Client: The target is an Hpt domain-containing protein from Aminiphilus, possibly just one domain of it.

Target sequence: MDDGHGENGPAAAVDVEELLSLCDDDGEMLDELLRAFAEDEPRLYGALERAFHAEDFESLAKNAHALKGVLAALAAIPGRDLALALERAGRNANLEEVRRIVPLLREELDRVSRALHVLEGALPHDTSA

Starting minibinder sequence: MSRREKRIYKVIRNAIKLAKRLGFKYKLKVYVDDDDPKYIVAFYNDDGDKLIIYFTKNGVKIEPNGKSKKLLKFLYKVKVLLAVFLGVD

Predicted complex (target, then binder):
Amino acid sequence: MDDGHGENGPAAAVDVEELLSLCDDDGEMLDELLRAFAEDEPRLYGALERAFHAEDFESLAKNAHALKGVLAALAAIPGRDLALALERAGRNANLEEVRRIVPLLREELDRVSRALHVLEGALPHDTSA
Amino acid sequence: MSRREKRIYKVIRNAIKLAKRLGFKYKLKVYVDDDDPKYIVAFYNDDGDKLIIYFTKNGVKIEPNGKSKKLLKFLYKVKVLLAVFLGVD
Repeated sequence: MDDGHGENGPAAAVDVEELLSLCDDDGEMLDELLRAFAEDEPRLYGALERAFHAEDFESLAKNAHALKGVLAALAAIPGRDLALALERAGRNANLEEVRRIVPLLREELDRVSRALHVLEGALPHDTSA
Repeated sequence: MSRREKRIYKVIRNAIKLAKRLGFKYKLKVYVDDDDPKYIVAFYNDDGDKLIIYFTKNGVKIEPNGKSKKLLKFLYKVKVLLAVFLGVD
């Protein structure tokens, strides 16, 4: 129970209640959102990682921005915050911050992926159609 | 069909599902000219709320009209679809 201490432990990777509410508990819609993320995340992170190794901070910020938007939409706030921090570090050409945040973002994206995988198939598809 | 076009159809299809549950009707127009929006979908209800989405070559434009709680709820959900399927902020 949150007695004003809800922020003392690690936040959940995904706010599942918010995500389910978005889909109106429609399993087909949820599964489509999850598949789109699974398809896009490796491509976006891969482009981000290549930009990181090339010290191409403009491309890095651009790809971090894209990840931030997707994570926010999926109610994955810890990951969204890391992507935002990385976007800012890229805009400032702050290599030290970029080197610190990139591995943290990788770990959080894995955590988000695991959380979303648990949800795959968790809701019935629309049988009222 | 391109990956982007497949994603646009997923946005439109799911937006229509959400619209139906919130009492919106829709109209979809499809164009083939590269200089114009390829898809325009307009959502509207009997209360005068309206949301138009233009799928252009390089982006998406969203034009809400109205401030009802129902329209704002719908707009939020549409923005989530756009972000996830098309990477639109």

All the structures and effects we discuss are computed, not measured in experiments.

The first step is Arg13→Val in the binder. What happens?

Consultant: Predicted binding is greatly reduced. Arg13, on the binder's first helix, forms salt bridges with the target's Glu28 and Glu32. Valine is short and uncharged, so it cannot pair with either, and the model finds no reliable way to dock the variant. Positive charge seems to matter here. The starting sequence remains the best design so far.

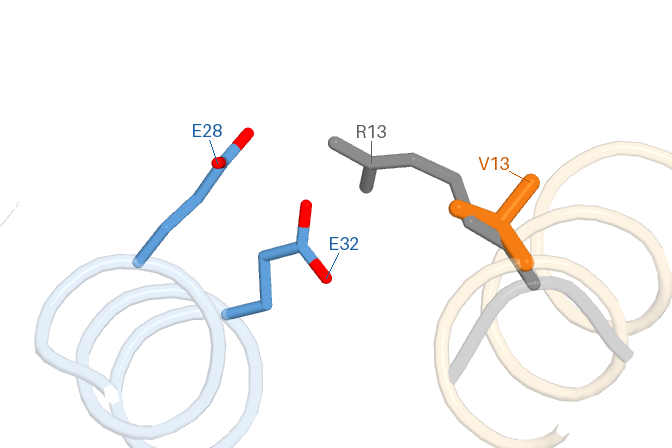
Arg13→Val beside the target's Glu28 and Glu32, with the old side chain in gray, the new one in orange and target residues in blue. Here and below, any dashes link polar atoms that lie close in one sampled model; the discussion ignores those that don't recur across predictions.

Client: What about Leu18→Glu + Ala83→Arg + Phe85→Asn?

Consultant: The predicted effect is strongly negative. The binder's Leu18 rests against the target's Met29. On the binder's second helix, Ala83 grazes target residues Gly69, Val70 and Ala73, while Phe85 lies against Glu32, Leu33 and Ala36. Putting polar or charged groups on these largely nonpolar surfaces is a plausible cause, but the variant has no dependable placement and no single replacement can be blamed. None is kept.

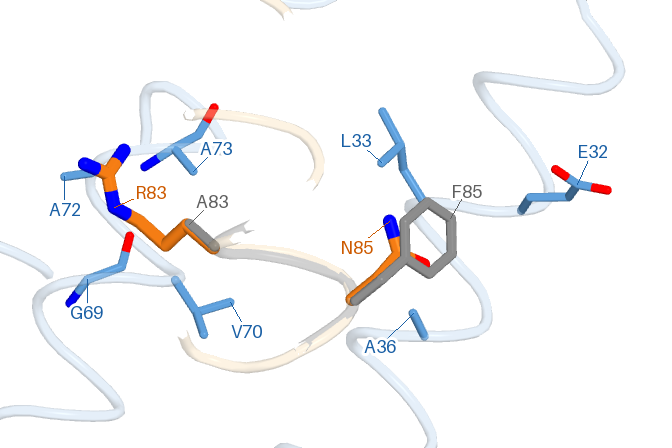
Phe85→Asn and Ala83→Arg, laid onto the earlier design's pose, near target residues Glu32, Leu33, Ala36, Gly69, Val70 and Ala73.

Client: How does Arg13→Lys + Lys77→Phe + Asp89→Asn fare?

Consultant: It ranks far lower and is dropped. Lys77, on the binder's second helix, hydrogen-bonds to the backbone of the target's Ser21, touches its Leu22 and pairs with its Asp24. Phenylalanine could offer only the nonpolar contact. The binder's terminal Asp89, which hydrogen-bonds to the target's His65, also loses its side-chain charge, whereas position 13 stays positive. With the complex uncertain, these effects cannot be separated.

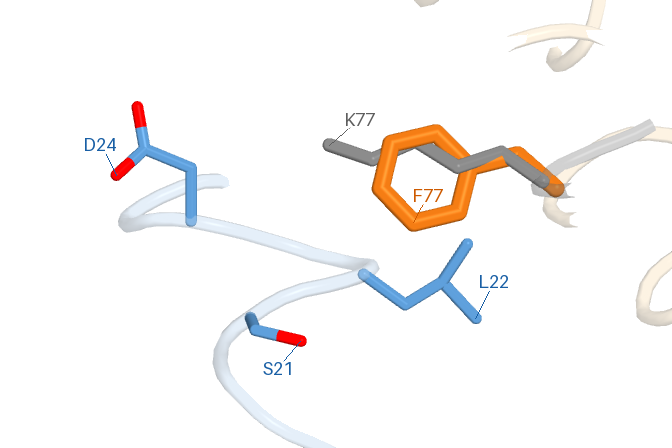
Lys77→Phe with the target's Ser21, Leu22 and Asp24.

Client: And Arg13→Tyr + Val80→Leu + Val84→Met?

Consultant: This variant is less likely to bind, by the model, so it is not kept. The binder's Val80 sits against the target's Leu22 and Ala73, and Val84 against the target's Leu33 and Leu74. Larger side chains might crowd that patch, but tyrosine also removes the charge at binder position 13, which could be enough by itself. No trustworthy arrangement emerges to settle the question.

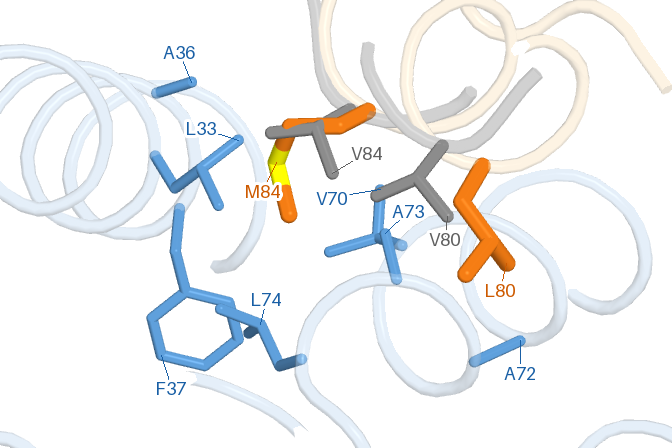
Val84→Met and Val80→Leu near target residues Leu33, Ala36, Phe37, Val70, Ala73 and Leu74.

Client: What does Lys17→Asn + Tyr76→Val + Phe85→Tyr do?

Consultant: It is predicted to be very harmful. The binder's Lys17 pairs with the target's Asp26 and Glu28 and leans on its Met29, and binder Tyr76 hydrogen-bonds to target Glu18. Asparagine lacks the charge and valine the hydroxyl for those polar links, while Tyr85 adds a hydroxyl to a ring that faces the target's Leu33. Any of these could contribute, and the docking is too uncertain to say which. The starting design stands.

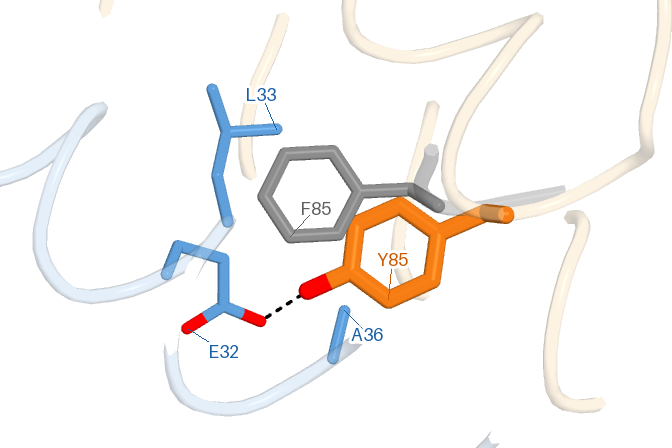
Phe85→Tyr with the target's Glu32, Leu33 and Ala36.

Client: Next is Arg7→Gln + Lys77→Tyr + Val84→Arg.

Consultant: Predicted binding falls sharply, with no convincing complex, and the set is discarded. Arg7, early in the binder's first helix, touches the target's Ala36 and forms salt bridges with its Glu39 and Asp40. The variant removes positive charge there and opposite the target's Asp24, then adds it opposite the target's Leu33 and Leu74. The overall charge changes little, which suggests that where charge sits matters.

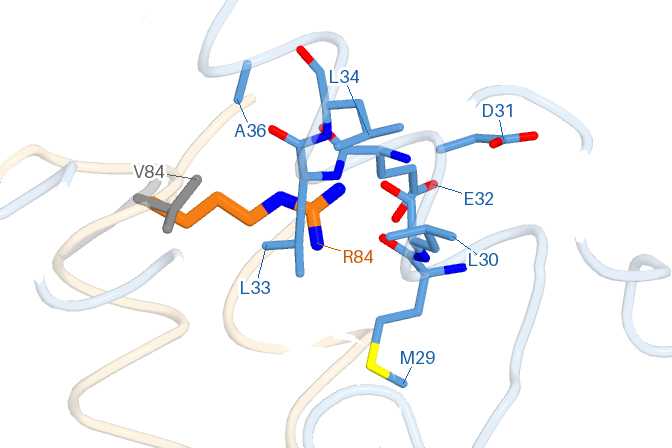
Val84→Arg, laid onto the earlier design's pose, near target residues Met29, Glu32, Leu33 and Ala36.

Client: What about Arg13→Gln + Val84→Ala + Asp89→Ser?

Consultant: By the model, it is much less likely to bind. In the binder, Gln13 cannot form salt bridges, Ala84 offers less surface to the target's leucines, and Ser89 may be too short to reach the target's His65. These are inferences from the old contacts, since the variant cannot be placed with confidence. Nothing carries forward.

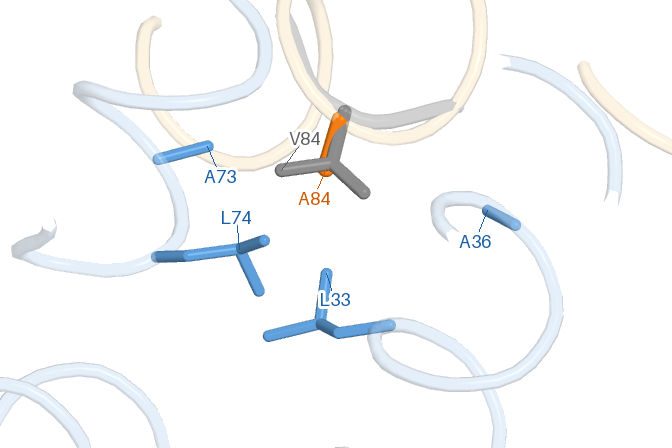
Val84→Ala with target residues Leu33, Ala36, Ala73 and Leu74.

Client: How does the binder's Leu22→Arg turn out?

Consultant: Predicted binding is improved. This leucine, on the binder's first helix, has no lasting contact with the target. Arginine forms a salt bridge to Asp24, in an acidic target loop already engaged by the binder's Arg21 and Lys77. As the only replacement, it earns the credit, probably through that added pairing. This is now the best design so far.

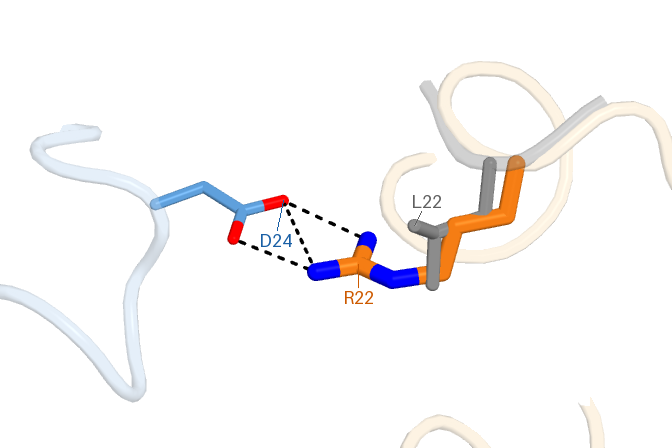
The binder's Leu22→Arg beside the target's Asp24.

Client: On that background, what about Asn14→Phe + Lys77→Arg + Ala83→Thr?

Consultant: The predicted effect is positive, and all three are carried forward. The binder's Asn14 touches the target's Met29 and hydrogen-bonds to its Glu32. Phe14 gives up that bond but spreads its ring across target Glu28, Met29 and Glu32. Binder Arg77 keeps the links to the target's Ser21 backbone and Asp24, adding further hydrogen bonding to Ser21 and contact with the target's Leu22. Binder Thr83 settles against target Gly69, Val70 and Ala73, which alanine only brushes.

Nearby, the binder's Lys10 engages the target's Glu32 as Arg13 lets go of it, and binder Leu81 meets target Met29. Fuller packing may explain the gain, though this step cannot divide the credit.

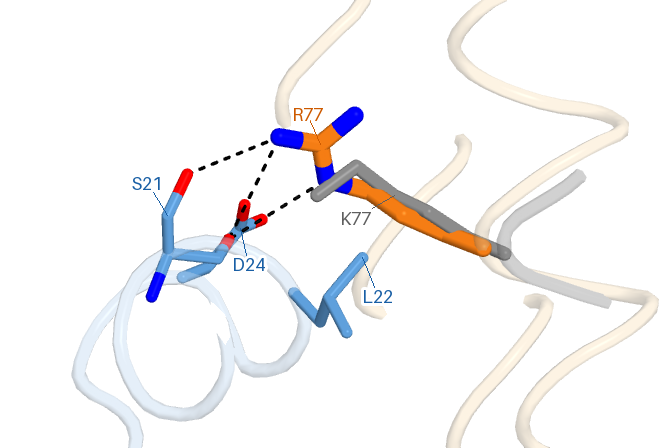
Lys77→Arg with the target's Ser21, Leu22 and Asp24.

Client: What does Lys6→Arg do?

Consultant: Predicted binding is essentially unchanged. Position 6 is on the binder's first helix, but neither side chain holds a contact with the target, and the charge is the same. Lysine stays.

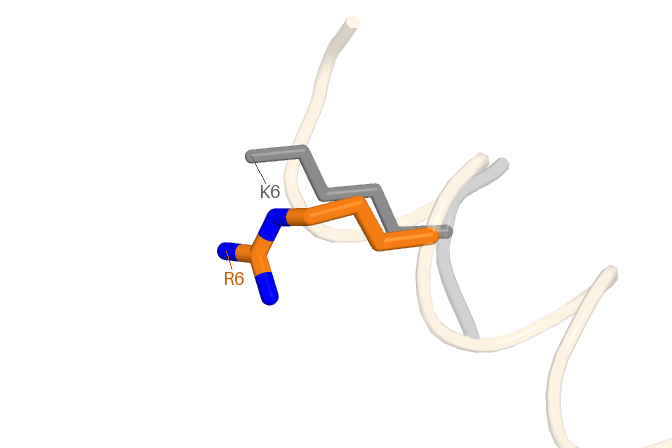
Lys6→Arg, with no target residue close enough to draw.

Client: And Arg13→Lys + Pro37→Ala + Asn58→Glu?

Consultant: This set is predicted to be helpful and becomes the best design so far. The binder's Lys13 keeps the salt bridge to the target's Glu28, so lysine can serve here, although it was also in an earlier set that ranked far lower. Binder positions 37, in a strand, and 58, in a loop, have no steady hold on the target before or after. The contacts do not explain the improvement.

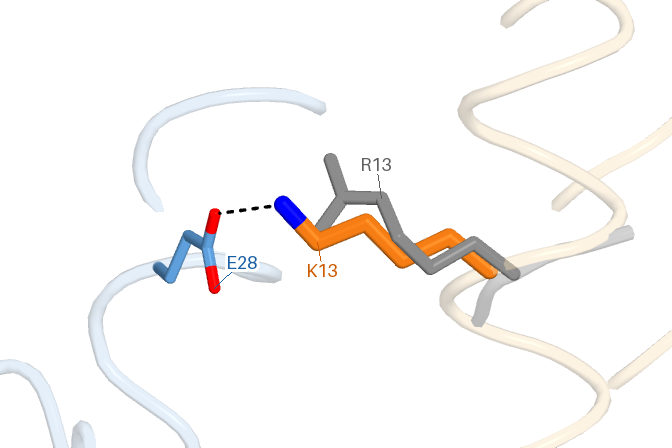
Arg13→Lys beside the target's Glu28.

Client: How about Ile52→Thr?

Consultant: It is predicted to be harmless, but brings no gain and is not adopted. Both residues sit in a binder strand without engaging the target. The binder's Arg77 loses its hydrogen bond to the backbone of the target's Ser21, apparently at little cost.

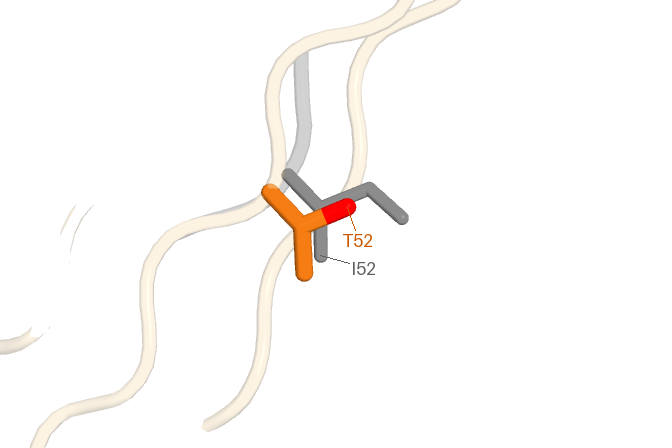
Ile52→Thr, with no target residue near enough to show.

Client: What happens with Phe14→Arg?

Consultant: The design ranks far lower, and the model no longer settles on a credible complex. Arginine might seem suited to the target's Glu28 and Glu32, but the binder's Phe14 also covers the target's Met29, and binder Lys13, Lys17 and Lys10 already pair with those acids. Another positive charge may crowd them while sacrificing the ring's packing. Phenylalanine stays.

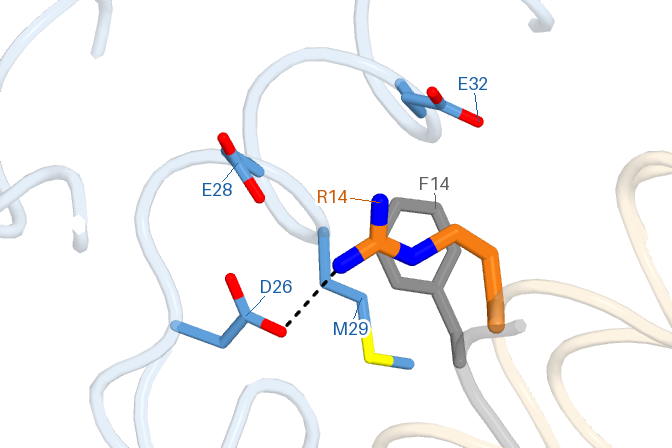
Phe14→Arg near the target's Asp26, Glu28, Met29 and Glu32.

Client: Lys6→Arg comes up again, now on the current design. What is the result?

Consultant: The predicted effect is again neutral. Neither residue makes a stable contact with the target, so the binder keeps Lys6.

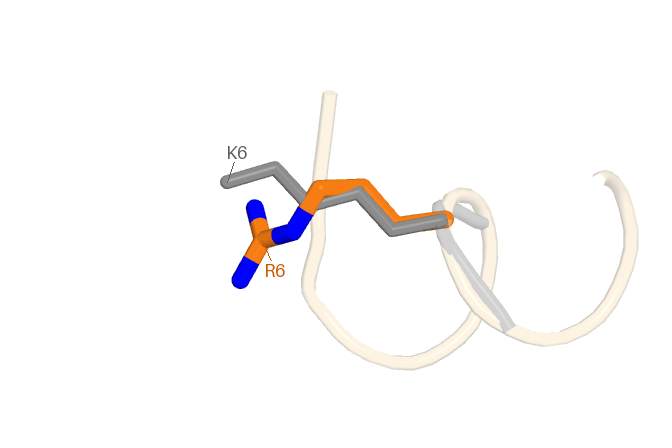
Lys6→Arg, with no target residue within drawing range.

Client: And the reversal Arg77→Lys?

Consultant: It ranks about level, so Arg77 is retained. Lysine loses the additional hydrogen bonding to the target's Ser21, but still reaches that residue's backbone and the target's Leu22 and Asp24. Either long, positive side chain seems adequate. That hints that the earlier gain owed more to the binder's Phe14, Thr83 or both.

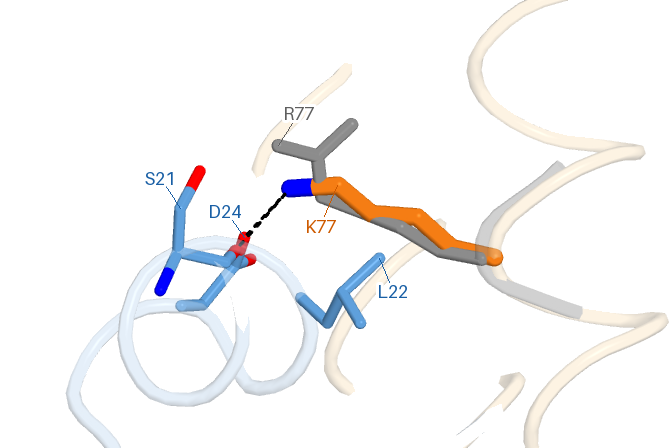
Arg77→Lys with the target's Ser21, Leu22 and Asp24.

Client: What about Pro64→Val + Leu81→Ala + Phe85→Leu?

Consultant: The predicted effect is heavily negative, and the set is dropped. Binder position 64, in a strand, stays clear of the target. The binder's Ala81 only skims the target's Met29 and Leu33, whereas Leu81 presses on Met29. Binder Leu85 keeps contact with target Leu33 but loses Glu32 and Ala36. The binder's Phe14 also trades target Glu28 and Glu32 for Cys23, and its Leu18 leaves target Met29. Smaller side chains may loosen the nonpolar center, though an effect of losing proline on the fold cannot be excluded.

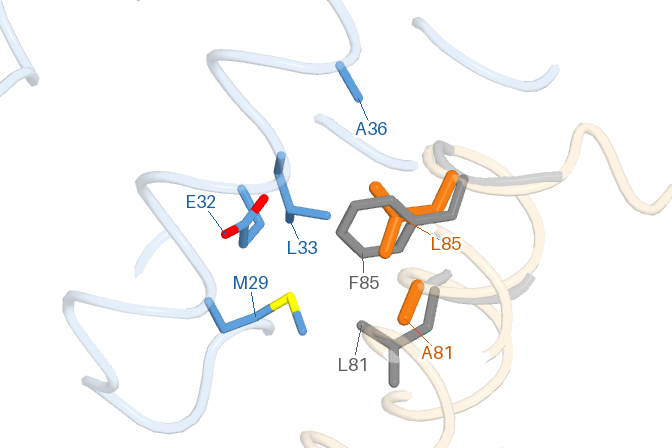
Phe85→Leu and Leu81→Ala near target residues Met29, Glu32, Leu33 and Ala36.

Client: How does Arg21→Leu + Leu81→Phe + Asp89→Gly fare?

Consultant: Predicted binding is much reduced, so these are not kept. The binder's Leu21 still touches the target's Asp24, but arginine's salt bridges to Asp24 and Asp26 are gone, and binder Leu18 also leaves Asp24. Binder Gly89 loses the hydrogen bond to the target's His65 and scarcely reaches it. The binder's Phe81 adds contact with target Leu33, and its Lys17 with target Met29, but that extra packing does not appear to offset the lost polar links.

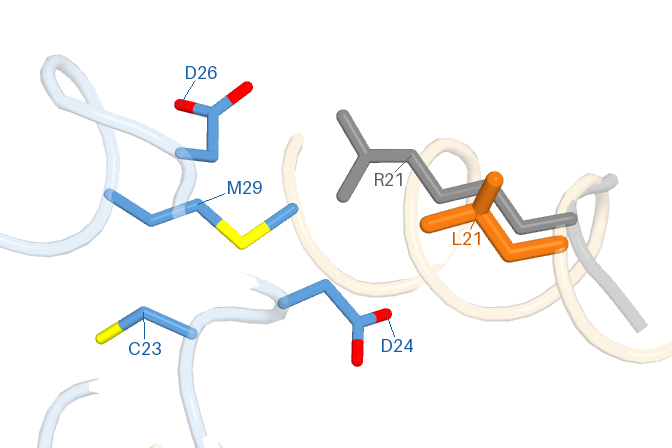
Arg21→Leu near the target's Cys23, Asp24, Asp26 and Met29.

Client: Which design is best overall?

Consultant: The one carrying Arg13→Lys + Asn14→Phe + Leu22→Arg + Pro37→Ala + Asn58→Glu + Lys77→Arg + Ala83→Thr. It ranks far higher than the start, and its interface is predicted with confidence.

Final sequence: MSRREKRIYKVIKFAIKLAKRRGFKYKLKVYVDDDDAKYIVAFYNDDGDKLIIYFTKEGVKIEPNGKSKKLLKFLYRVKVLLTVFLGVD

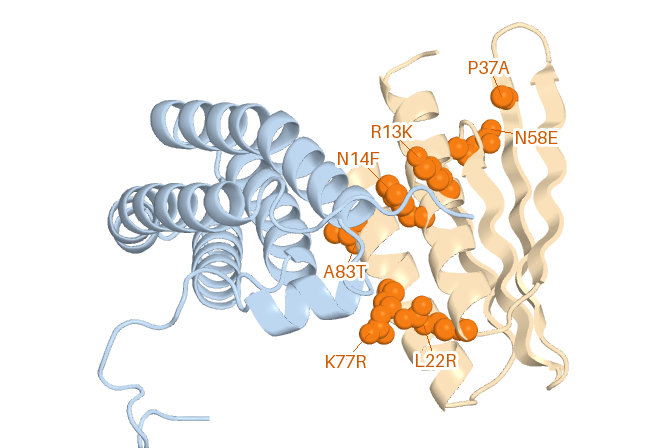
The whole final complex, with the target in pale blue, the binder in pale orange and side chains that differ from the start as orange spheres.

Client: So what does this target want from a binder?

Consultant: The predictions favor a nonpolar center bordered by positive charges. Binder Arg3 and Arg7 meet the target's Asp40, with Arg7 also reaching Glu39. Binder Lys10, Lys13 and Lys17 serve target Glu32, Glu28 and Asp26, while binder Arg21, Arg22 and an arginine or lysine at 77 gather around target Asp24.

In the center, the predictions favor binder Phe14, Leu18 and Leu81 around the target's Met29, and binder Val80, Val84 and Phe85 over the target's Leu22, Leu33, Ala36, Ala73 and Leu74. The binder's Thr83 fits against target Gly69, Val70 and Ala73, and its Asp89 hydrogen-bonds to target His65.

They argue against removing the charges that face the target's acids, shrinking the central side chains or putting charge among them. The clearest evidence comes from single replacements, which favor positive charge at binder positions 13 and 22 and phenylalanine over arginine at 14. The other preferences rest mainly on contacts and combined replacements, so they are less certain.